One lysine stands out from the acidic and greasy side chains around it on this face of the target, a YhbY family RNA-binding protein from Clostridia. The binder is a nanobody, numbered sequentially along its chain rather than by an antibody scheme. All the structures and binding effects described here come from computational prediction, not from experiment.

Target sequence: MITGKKRARLRAMANGIRPVVNIGKDGINETVLASIEDALEARELIKINVMENSPISIKDAIDLITEKLKAEPIQVIGKRFVIYRRSTRKPRIEV

Starting nanobody: QVQLQESGGGLVQPGGSLRLSCAASGSIFRINSLGWYRQPPGKQREWVATILTSGKAIYADSVKGRFAISRDNAKNTVYLQMNDLKPEDTAVYYCNAGRGRDISWGQGTQVTVSS

Here is the predicted structure of the unmutated complex.
Amino acid sequence: MITGKKRARLRAMANGIRPVVNIGKDGINETVLASIEDALEARELIKINVMENSPISIKDAIDLITEKLKAEPIQVIGKRFVIYRRSTRKPRIEV
Amino acid sequence: QVQLQESGGGLVQPGGSLRLSCAASGSIFRINSLGWYRQPPGKQREWVATILTSGKAIYADSVKGRFAISRDNAKNTVYLQMNDLKPEDTAVYYCNAGRGRDISWGQGTQVTVSS
């Protein structure tokens, strides 16, 4: 659990980032989870887009991904959401 | 070494039911969530259902209302109750468990729904 001050900072940073993972017609499969895992380790704070043709709702996608990957949900904007997890290899966002 | 073992698959007529089991060989307390995926013939593996550590069950739209995921922590077992089965549910069903970046898969159990 991150602090309120840290969360507010992460939300501000999230406004300036672009989606790096799309969840499409195949939903959340092993490939998508691996892509999100890699993106979290590389960037720590990432934005994910849930495409219109996806069989999973944005709310269920957030719950599944944050639980499976132990990431913190930061922000939800329309069909997009932002998650955070401190990288084990190369931490770069310190708050 | 296999940490997950599925069972309970088989051949069933449309409208029928099956209950899949997934026995975990490790401590289930280290698993954050447990899920079921399936691979239909000639297709990629697709998500079916997940039970979160909170106990919340999440389902793909195609199985909502027909499938129910549950777990028994005393037996280290996850279940998938499949009701009102349809030919499109035919697939190899896989159990999975995640621990941070470690995601484990079972060997799979075949479910065939055929009239």

That lysine, target K68, shares a helix with D60, D63, L64 and E67. The nanobody's CDR2 lies along this helix, while its CDR3 hydrogen-bonds to K68 and reaches the target's E37 and E41. Framework residues cover target I28, N29, E30, P55 and I56. Each variant is compared with the template, the best design so far, beginning with the starting nanobody. Substitutions are always in the binder.

## Variant 1: N32R and R101E

With N32R and R101E, predicted binding is weaker. N32 in CDR1 has no steady contact, but R101 in CDR3 forms salt bridges with target E37 and E41. Glutamate would plausibly repel both. The variant cannot be placed reliably on the target, so its own contacts are unknown.

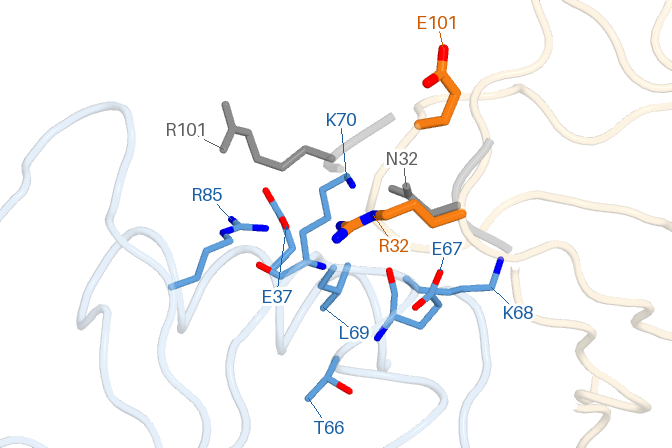
R101E and N32R overlaid on the template's pose near target E37, K68 and R85, with old side chains gray, new ones orange and target residues blue. Throughout, dashed lines are the polar contacts of just the one model drawn; the text follows the consensus of the predictions, so the two can differ.

## Variant 2: N32W and S33R

N32W with S33R gives a poorer predicted binder. Both sit in CDR1, where S33 only grazes target E67 and K68. Two bulky side chains may crowd this edge, and arginine could repel K68, but the binding geometry is too uncertain to tell.

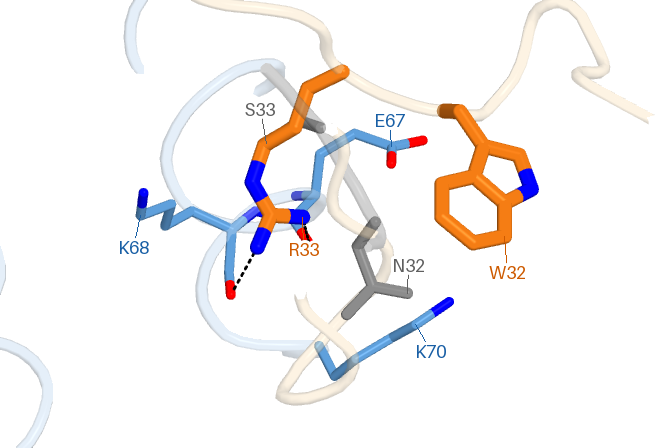
S33R and N32W beside target E67, K68 and K70.

## Variant 3: N32Y, G98S and R101G

The predicted effect of N32Y, G98S and R101G is negative. Glycine at 101 removes the side chain that pairs with target E37 and E41 and hydrogen-bonds to T88. That is a likely cost, although serine also adds bulk where CDR3 brushes target K68. No dependable arrangement emerges to separate these effects.

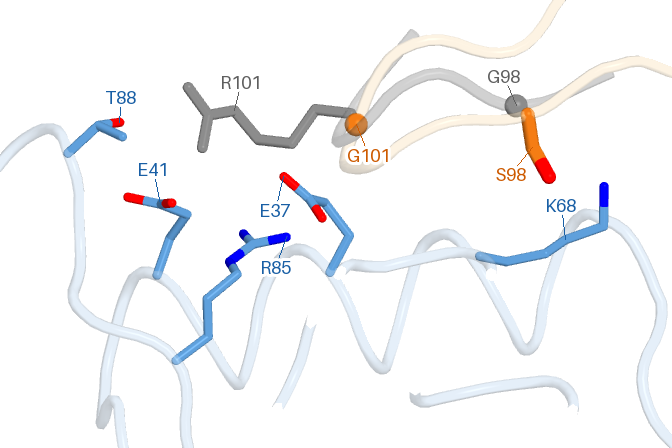
R101G and G98S overlaid on the template's pose near target E37, E41 and K68.

## Variant 4: L52G, Y59L and G98A

Combining L52G, Y59L and G98A is inferior by the score. In CDR2, L52 rests against target D63 and E67, while Y59 has no lasting partner. Even acidic side chains have carbon stems that leucine can cover, and glycine would leave them bare. This remains an inference, since the variant's placement is unresolved.

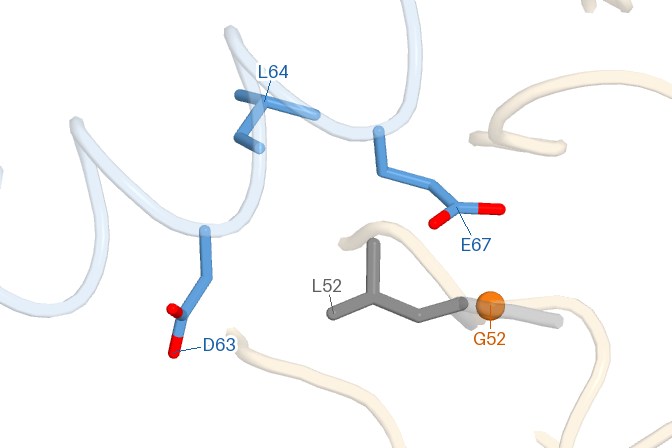
L52G overlaid on the template's pose near target D63, L64 and E67.

## Variant 5: T53K, I58R and R101T

The variant with T53K, I58R and R101T is expected to be a weaker binder. In CDR2, T53 hydrogen-bonds to target E67 and I58 lies against target D60. Positive charges look attractive opposite these acids, yet no clear docking results. Long side chains may fit poorly here, and R101's salt bridges are also given up.

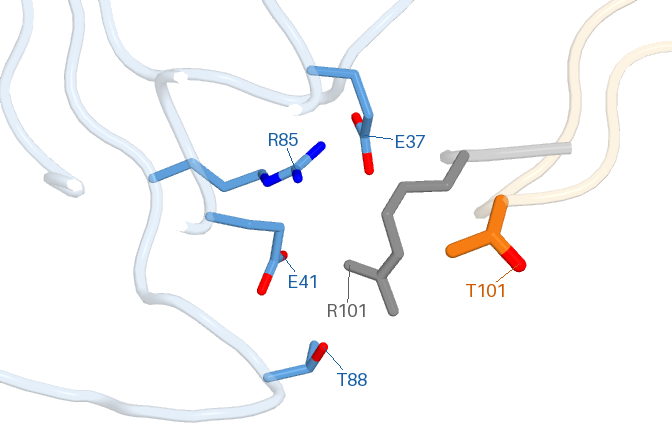
R101T overlaid on the template's pose near target E37, E41 and T88.

## Variant 6: G98K and R101K

Predicted binding weakens with G98K and R101K, and the orientation becomes uncertain. Lysine keeps the charge at 101 but lacks arginine's broad hydrogen-bonding head. At 98 it would bring a positive charge close to target K68. Either could be responsible.

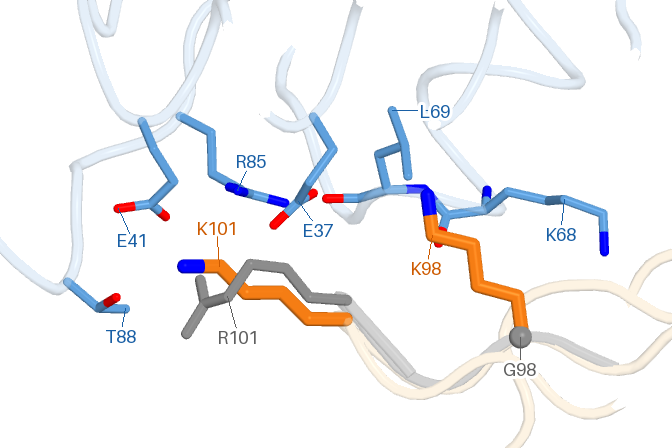
R101K and G98K overlaid on the template's pose near target E37, E41 and K68.

## Variant 7: L52K and G100E

L52K and G100E have a negative predicted effect. On paper the charges match: position 52 faces target D63 and E67, and G100 in CDR3 skims target K68, L69 and K70. With no trustworthy fit to inspect, one possibility is that leucine's packing or glycine's flexibility is worth more than the added charges.

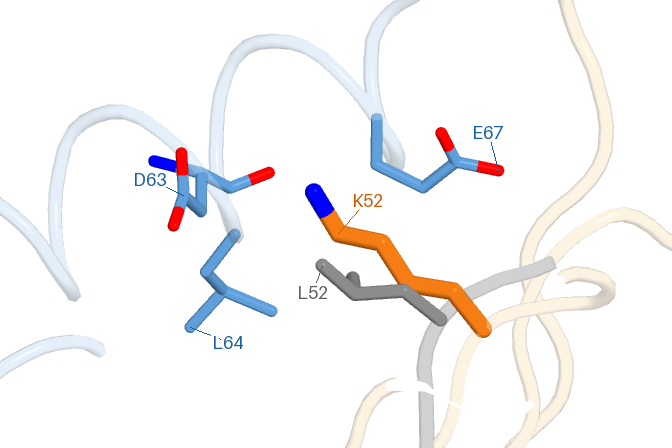
L52K overlaid on the template's pose near target D63, L64 and E67.

## Variant 8: T50V, N96W and R101Y

Together, T50V, N96W and R101Y make a poorer predicted binder. Valine preserves the shape of T50, the CDR2 residue against target L64. The CDR3 changes are harsher, replacing N96, which hydrogen-bonds to target K68, and the charged R101 with aromatic rings. Losing these polar links may explain why the complex is ill defined.

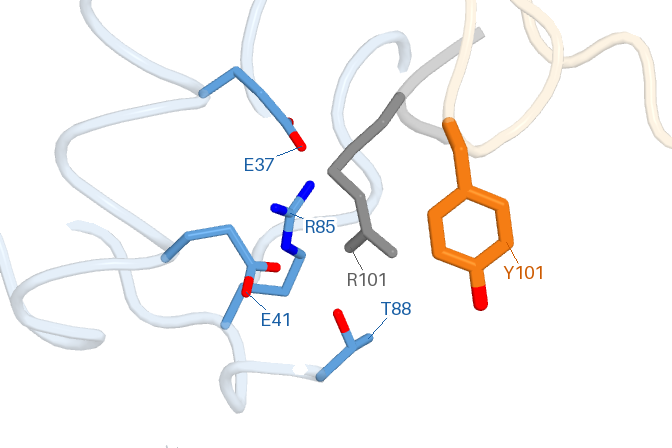
R101Y overlaid on the template's pose near target E37, E41 and T88.

## Variant 9: R99P and I103D

With R99P and I103D, predicted binding is stronger. Neither original CDR3 residue has a steady contact. Now D103 forms a salt bridge with target K68, the backbone of G98 gains a hydrogen bond to the same lysine, and P99 lightly touches target K68 and K70.

Aspartate complements the lysine, while proline may stiffen the loop and removes a positive charge nearby. Their shares cannot be separated, and both enter the template.

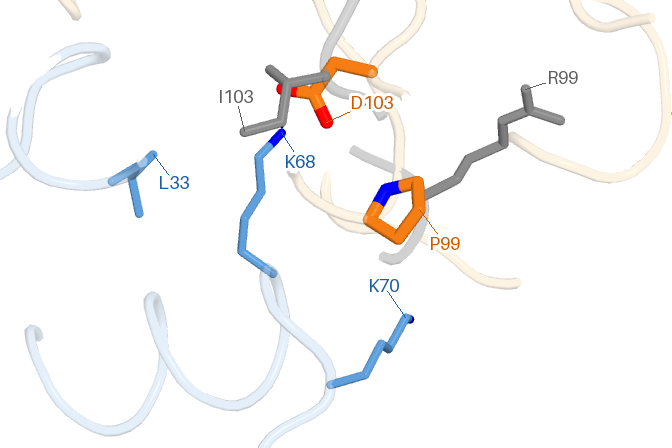
R99P and I103D beside target L33, K68 and K70.

## Variant 10: I58V and G100Q

I58V with G100Q is expected to be a much weaker binder. Valine shortens the side chain lying against target D60, and glutamine adds bulk where CDR3 passes target E37, K68 and L69. The loop may need glycine there, but the model offers no firm placement to check this.

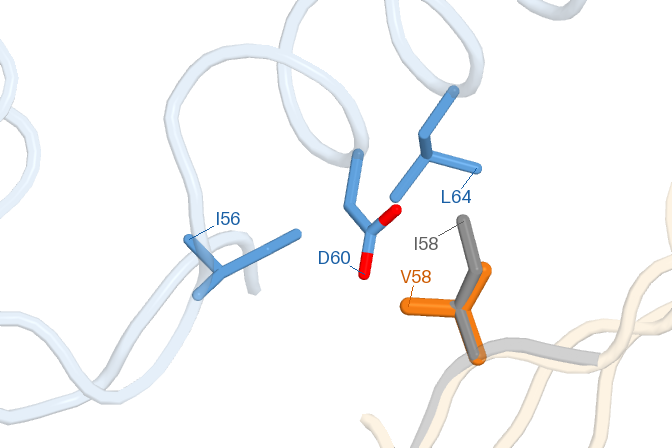
I58V overlaid on the template's pose near target I56, D60 and L64.

## Variant 11: S33A and T50D

The pairing of S33A and T50D is inferior by the score. Alanine removes only a hydroxyl near target E67 and K68. Aspartate would press a charge against the greasy target L64, on an already acidic helix. That seems the likelier problem, though the predicted complex is unreliable.

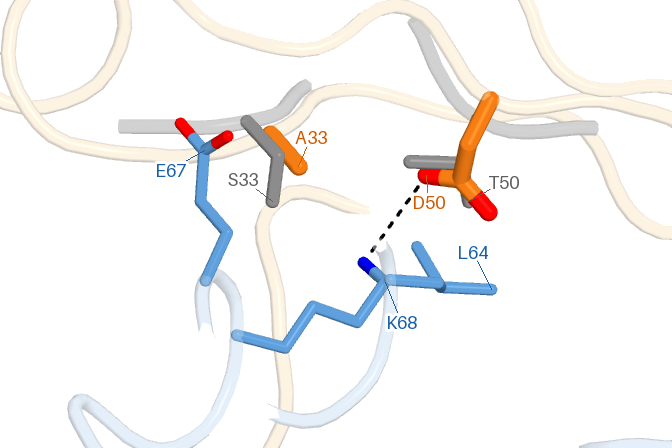
S33A and T50D beside target L64, E67 and K68.

## Variant 12: G98H, P99R and R101F

Predicted binding is far weaker with G98H, P99R and R101F. In the template, G98's backbone bonds to target K68 and R101 pairs with target E37. Phenylalanine cannot form that salt bridge, and replacing the glycine and proline may reshape CDR3. The variant has no well-defined position.

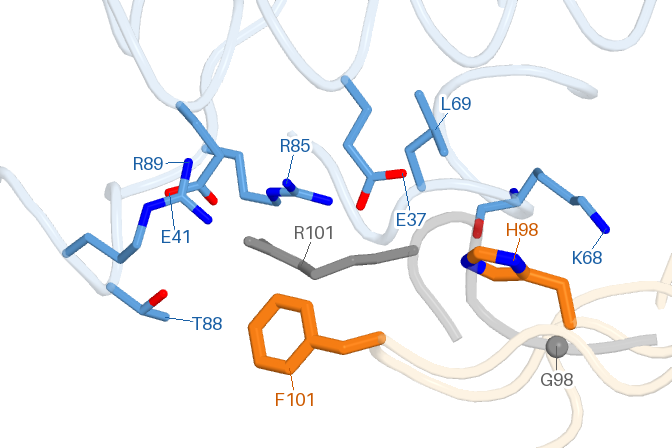
R101F and G98H overlaid on the template's pose near target E37, K68 and R85.

## Variant 13: T50S, G98D and P99A

T50S, G98D and P99A have a strongly negative predicted effect, leaving the docking in doubt. Aspartate might seem to suit target K68, but G98 binds it through the backbone, and any side chain could disturb that geometry. Serine also offers less surface to target L64, and alanine relaxes proline's constraint.

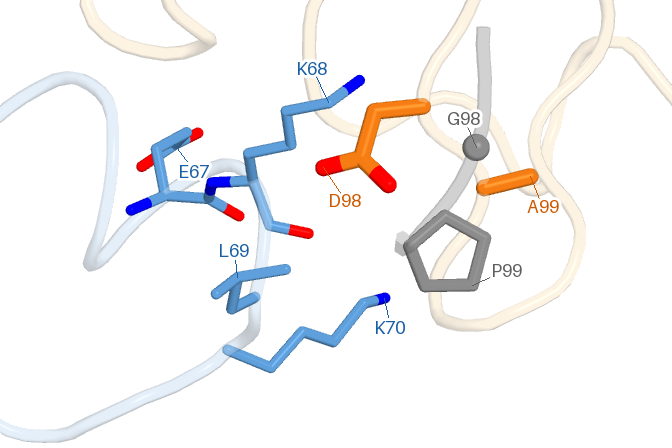
G98D and P99A beside target E67, K68 and K70.

## Variant 14: L52P and P99Y

L52P plus P99Y yields a far poorer predicted binder. Proline at 52 would sacrifice leucine's contact with target D63 and E67 and could distort CDR2. Tyrosine puts a large ring where P99 just reaches target K68 and K70. No convincing complex shows which matters more.

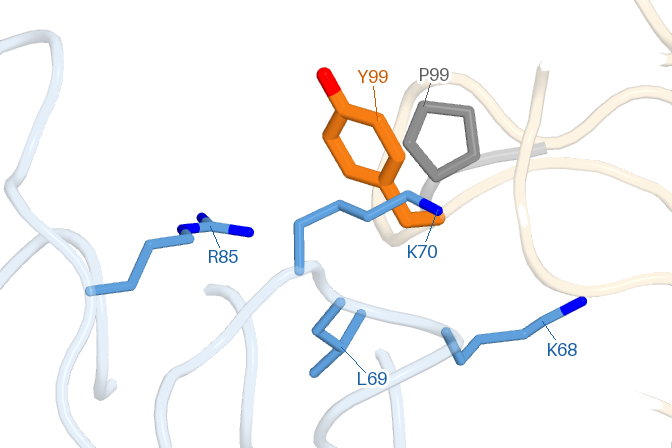
P99Y beside target K68, L69 and K70.

## Variant 15: S33A and Y59V

Predicted binding is far stronger with S33A and Y59V. A33 nestles against target E67, which serine only grazed, and V59 makes a faint contact with target P55. In the framework, Y37 gains contact with target N29 and R45 a backbone hydrogen bond to it, although E46 approaches the like-charged target D26.

These distant changes suggest that smaller side chains let the whole nanobody settle differently. Both substitutions are carried forward. S33A also appears in variant 11, so its companions evidently matter.

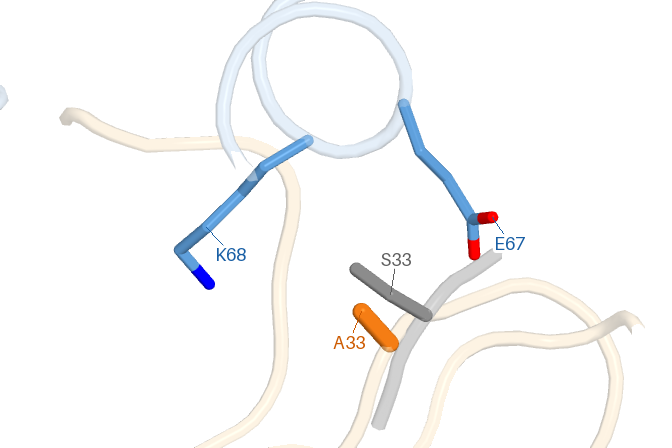
S33A beside target E67 and K68.

## Variant 16: N32Y, A33S and V59Y

The variant carrying N32Y, A33S and V59Y is far inferior by the score. S33 again only brushes target E67, and the framework loses its new contacts with target N29. Y32 has just a glancing contact with target K70. The reversal supports the value of A33 and V59 as a pair, though N32Y clouds the comparison.

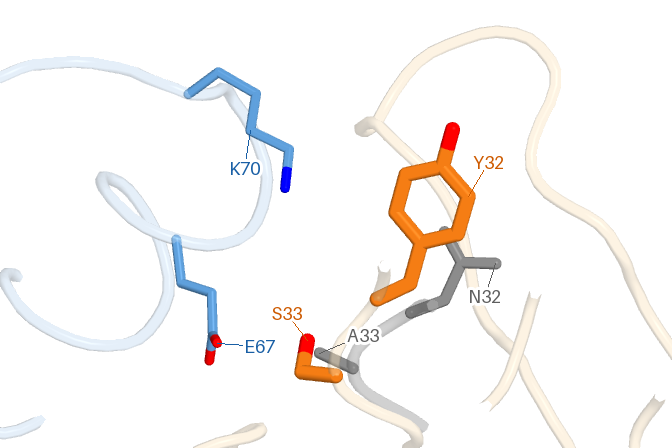
A33S and N32Y beside target E67 and K70.

## Variant 17: L52S, V59L and G98F

With L52S, V59L and G98F, a much weaker binder is expected. Serine offers little cover for target D63 and E67, leucine enlarges the side chain near target P55, and phenylalanine may disrupt the backbone bond to target K68. The uncertain placement leaves all three as suspects.

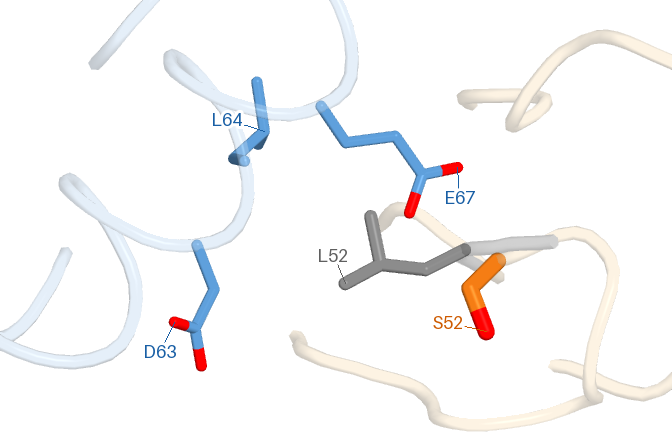
L52S overlaid on the template's pose near target D63, L64 and E67.

## Variant 18: K56A, I58T and P99L

The predicted effect of K56A, I58T and P99L is strongly negative. K56 in CDR2 forms salt bridges with target D60 and D63, which probably outweigh its closeness to target K59. Alanine forfeits them, threonine is a less greasy partner for target I56, and leucine loosens CDR3. The resulting contacts cannot be read reliably.

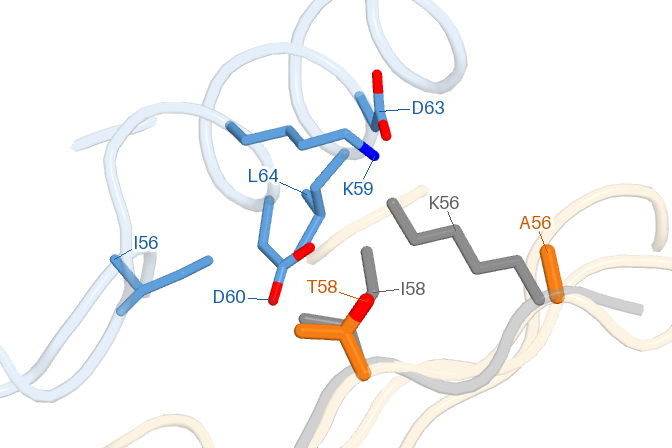
I58T and K56A overlaid on the template's pose near target I56, D60 and D63.

## Variant 19: I31L, N32Y and L34V

I31L, N32Y and L34V give a better predicted binder. All lie in CDR1, where I31 and N32 make only faint contact with target K70 and E67, respectively. None of the new residues steadily touches the target, so contacts do not explain the gain, which might reflect the loop's shape. All three are kept, and N32Y alone now seems an unlikely cause of variant 16's decline.

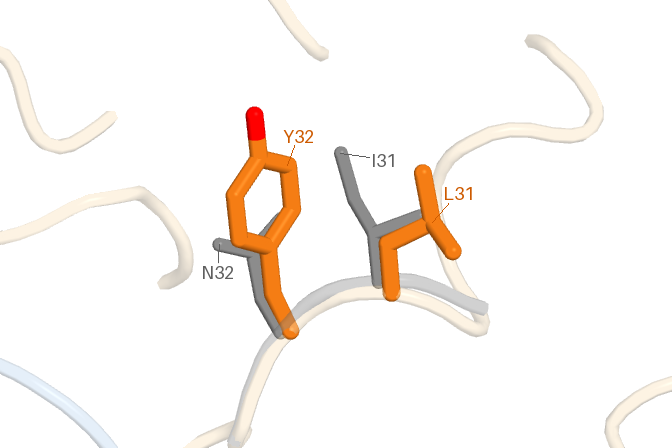
I31L and N32Y, with no target residue close enough to be drawn.

## The resulting design

Variant 19 is the best overall, carrying I31L, N32Y, S33A, L34V, Y59V, R99P and I103D. Its predicted binding is far stronger than the starting nanobody's, with moderate confidence in the modelled interface.

Final nanobody: QVQLQESGGGLVQPGGSLRLSCAASGSIFRLYAVGWYRQPPGKQREWVATILTSGKAIVADSVKGRFAISRDNAKNTVYLQMNDLKPEDTAVYYCNAGPGRDDSWGQGTQVTVSS

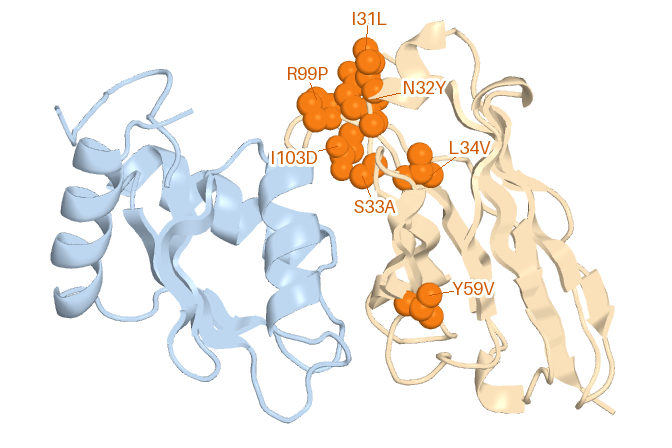
The whole final complex, with the target pale blue, the binder pale orange and side chains that differ from the start as orange spheres.

## What this target wants

The predictions favor surrounding target K68 with acceptors: the binder's N96, the backbone of G98 and an aspartate at 103. The target's acids suit the binder's R101 opposite E37, K56 opposite D60 and D63, and T53 opposite E67.

Close packing matters alongside charge. The models favor the binder's T50 against target L64, L52 across target D63 and E67, and I58 against target I56 and D60, with small nonpolar residues at 33 and 59 and proline at 99. Framework residues Y37, R45, W47, D61 and W105 complete the interface, covering target D26 to E30 and the loop around P55.

The predictions disfavor side chains at 98 or 100, a charge at 50, and replacing L52, I58 or R101, even where a new charge looks complementary. Because every variant combines substitutions, these are patterns across designs rather than isolated effects.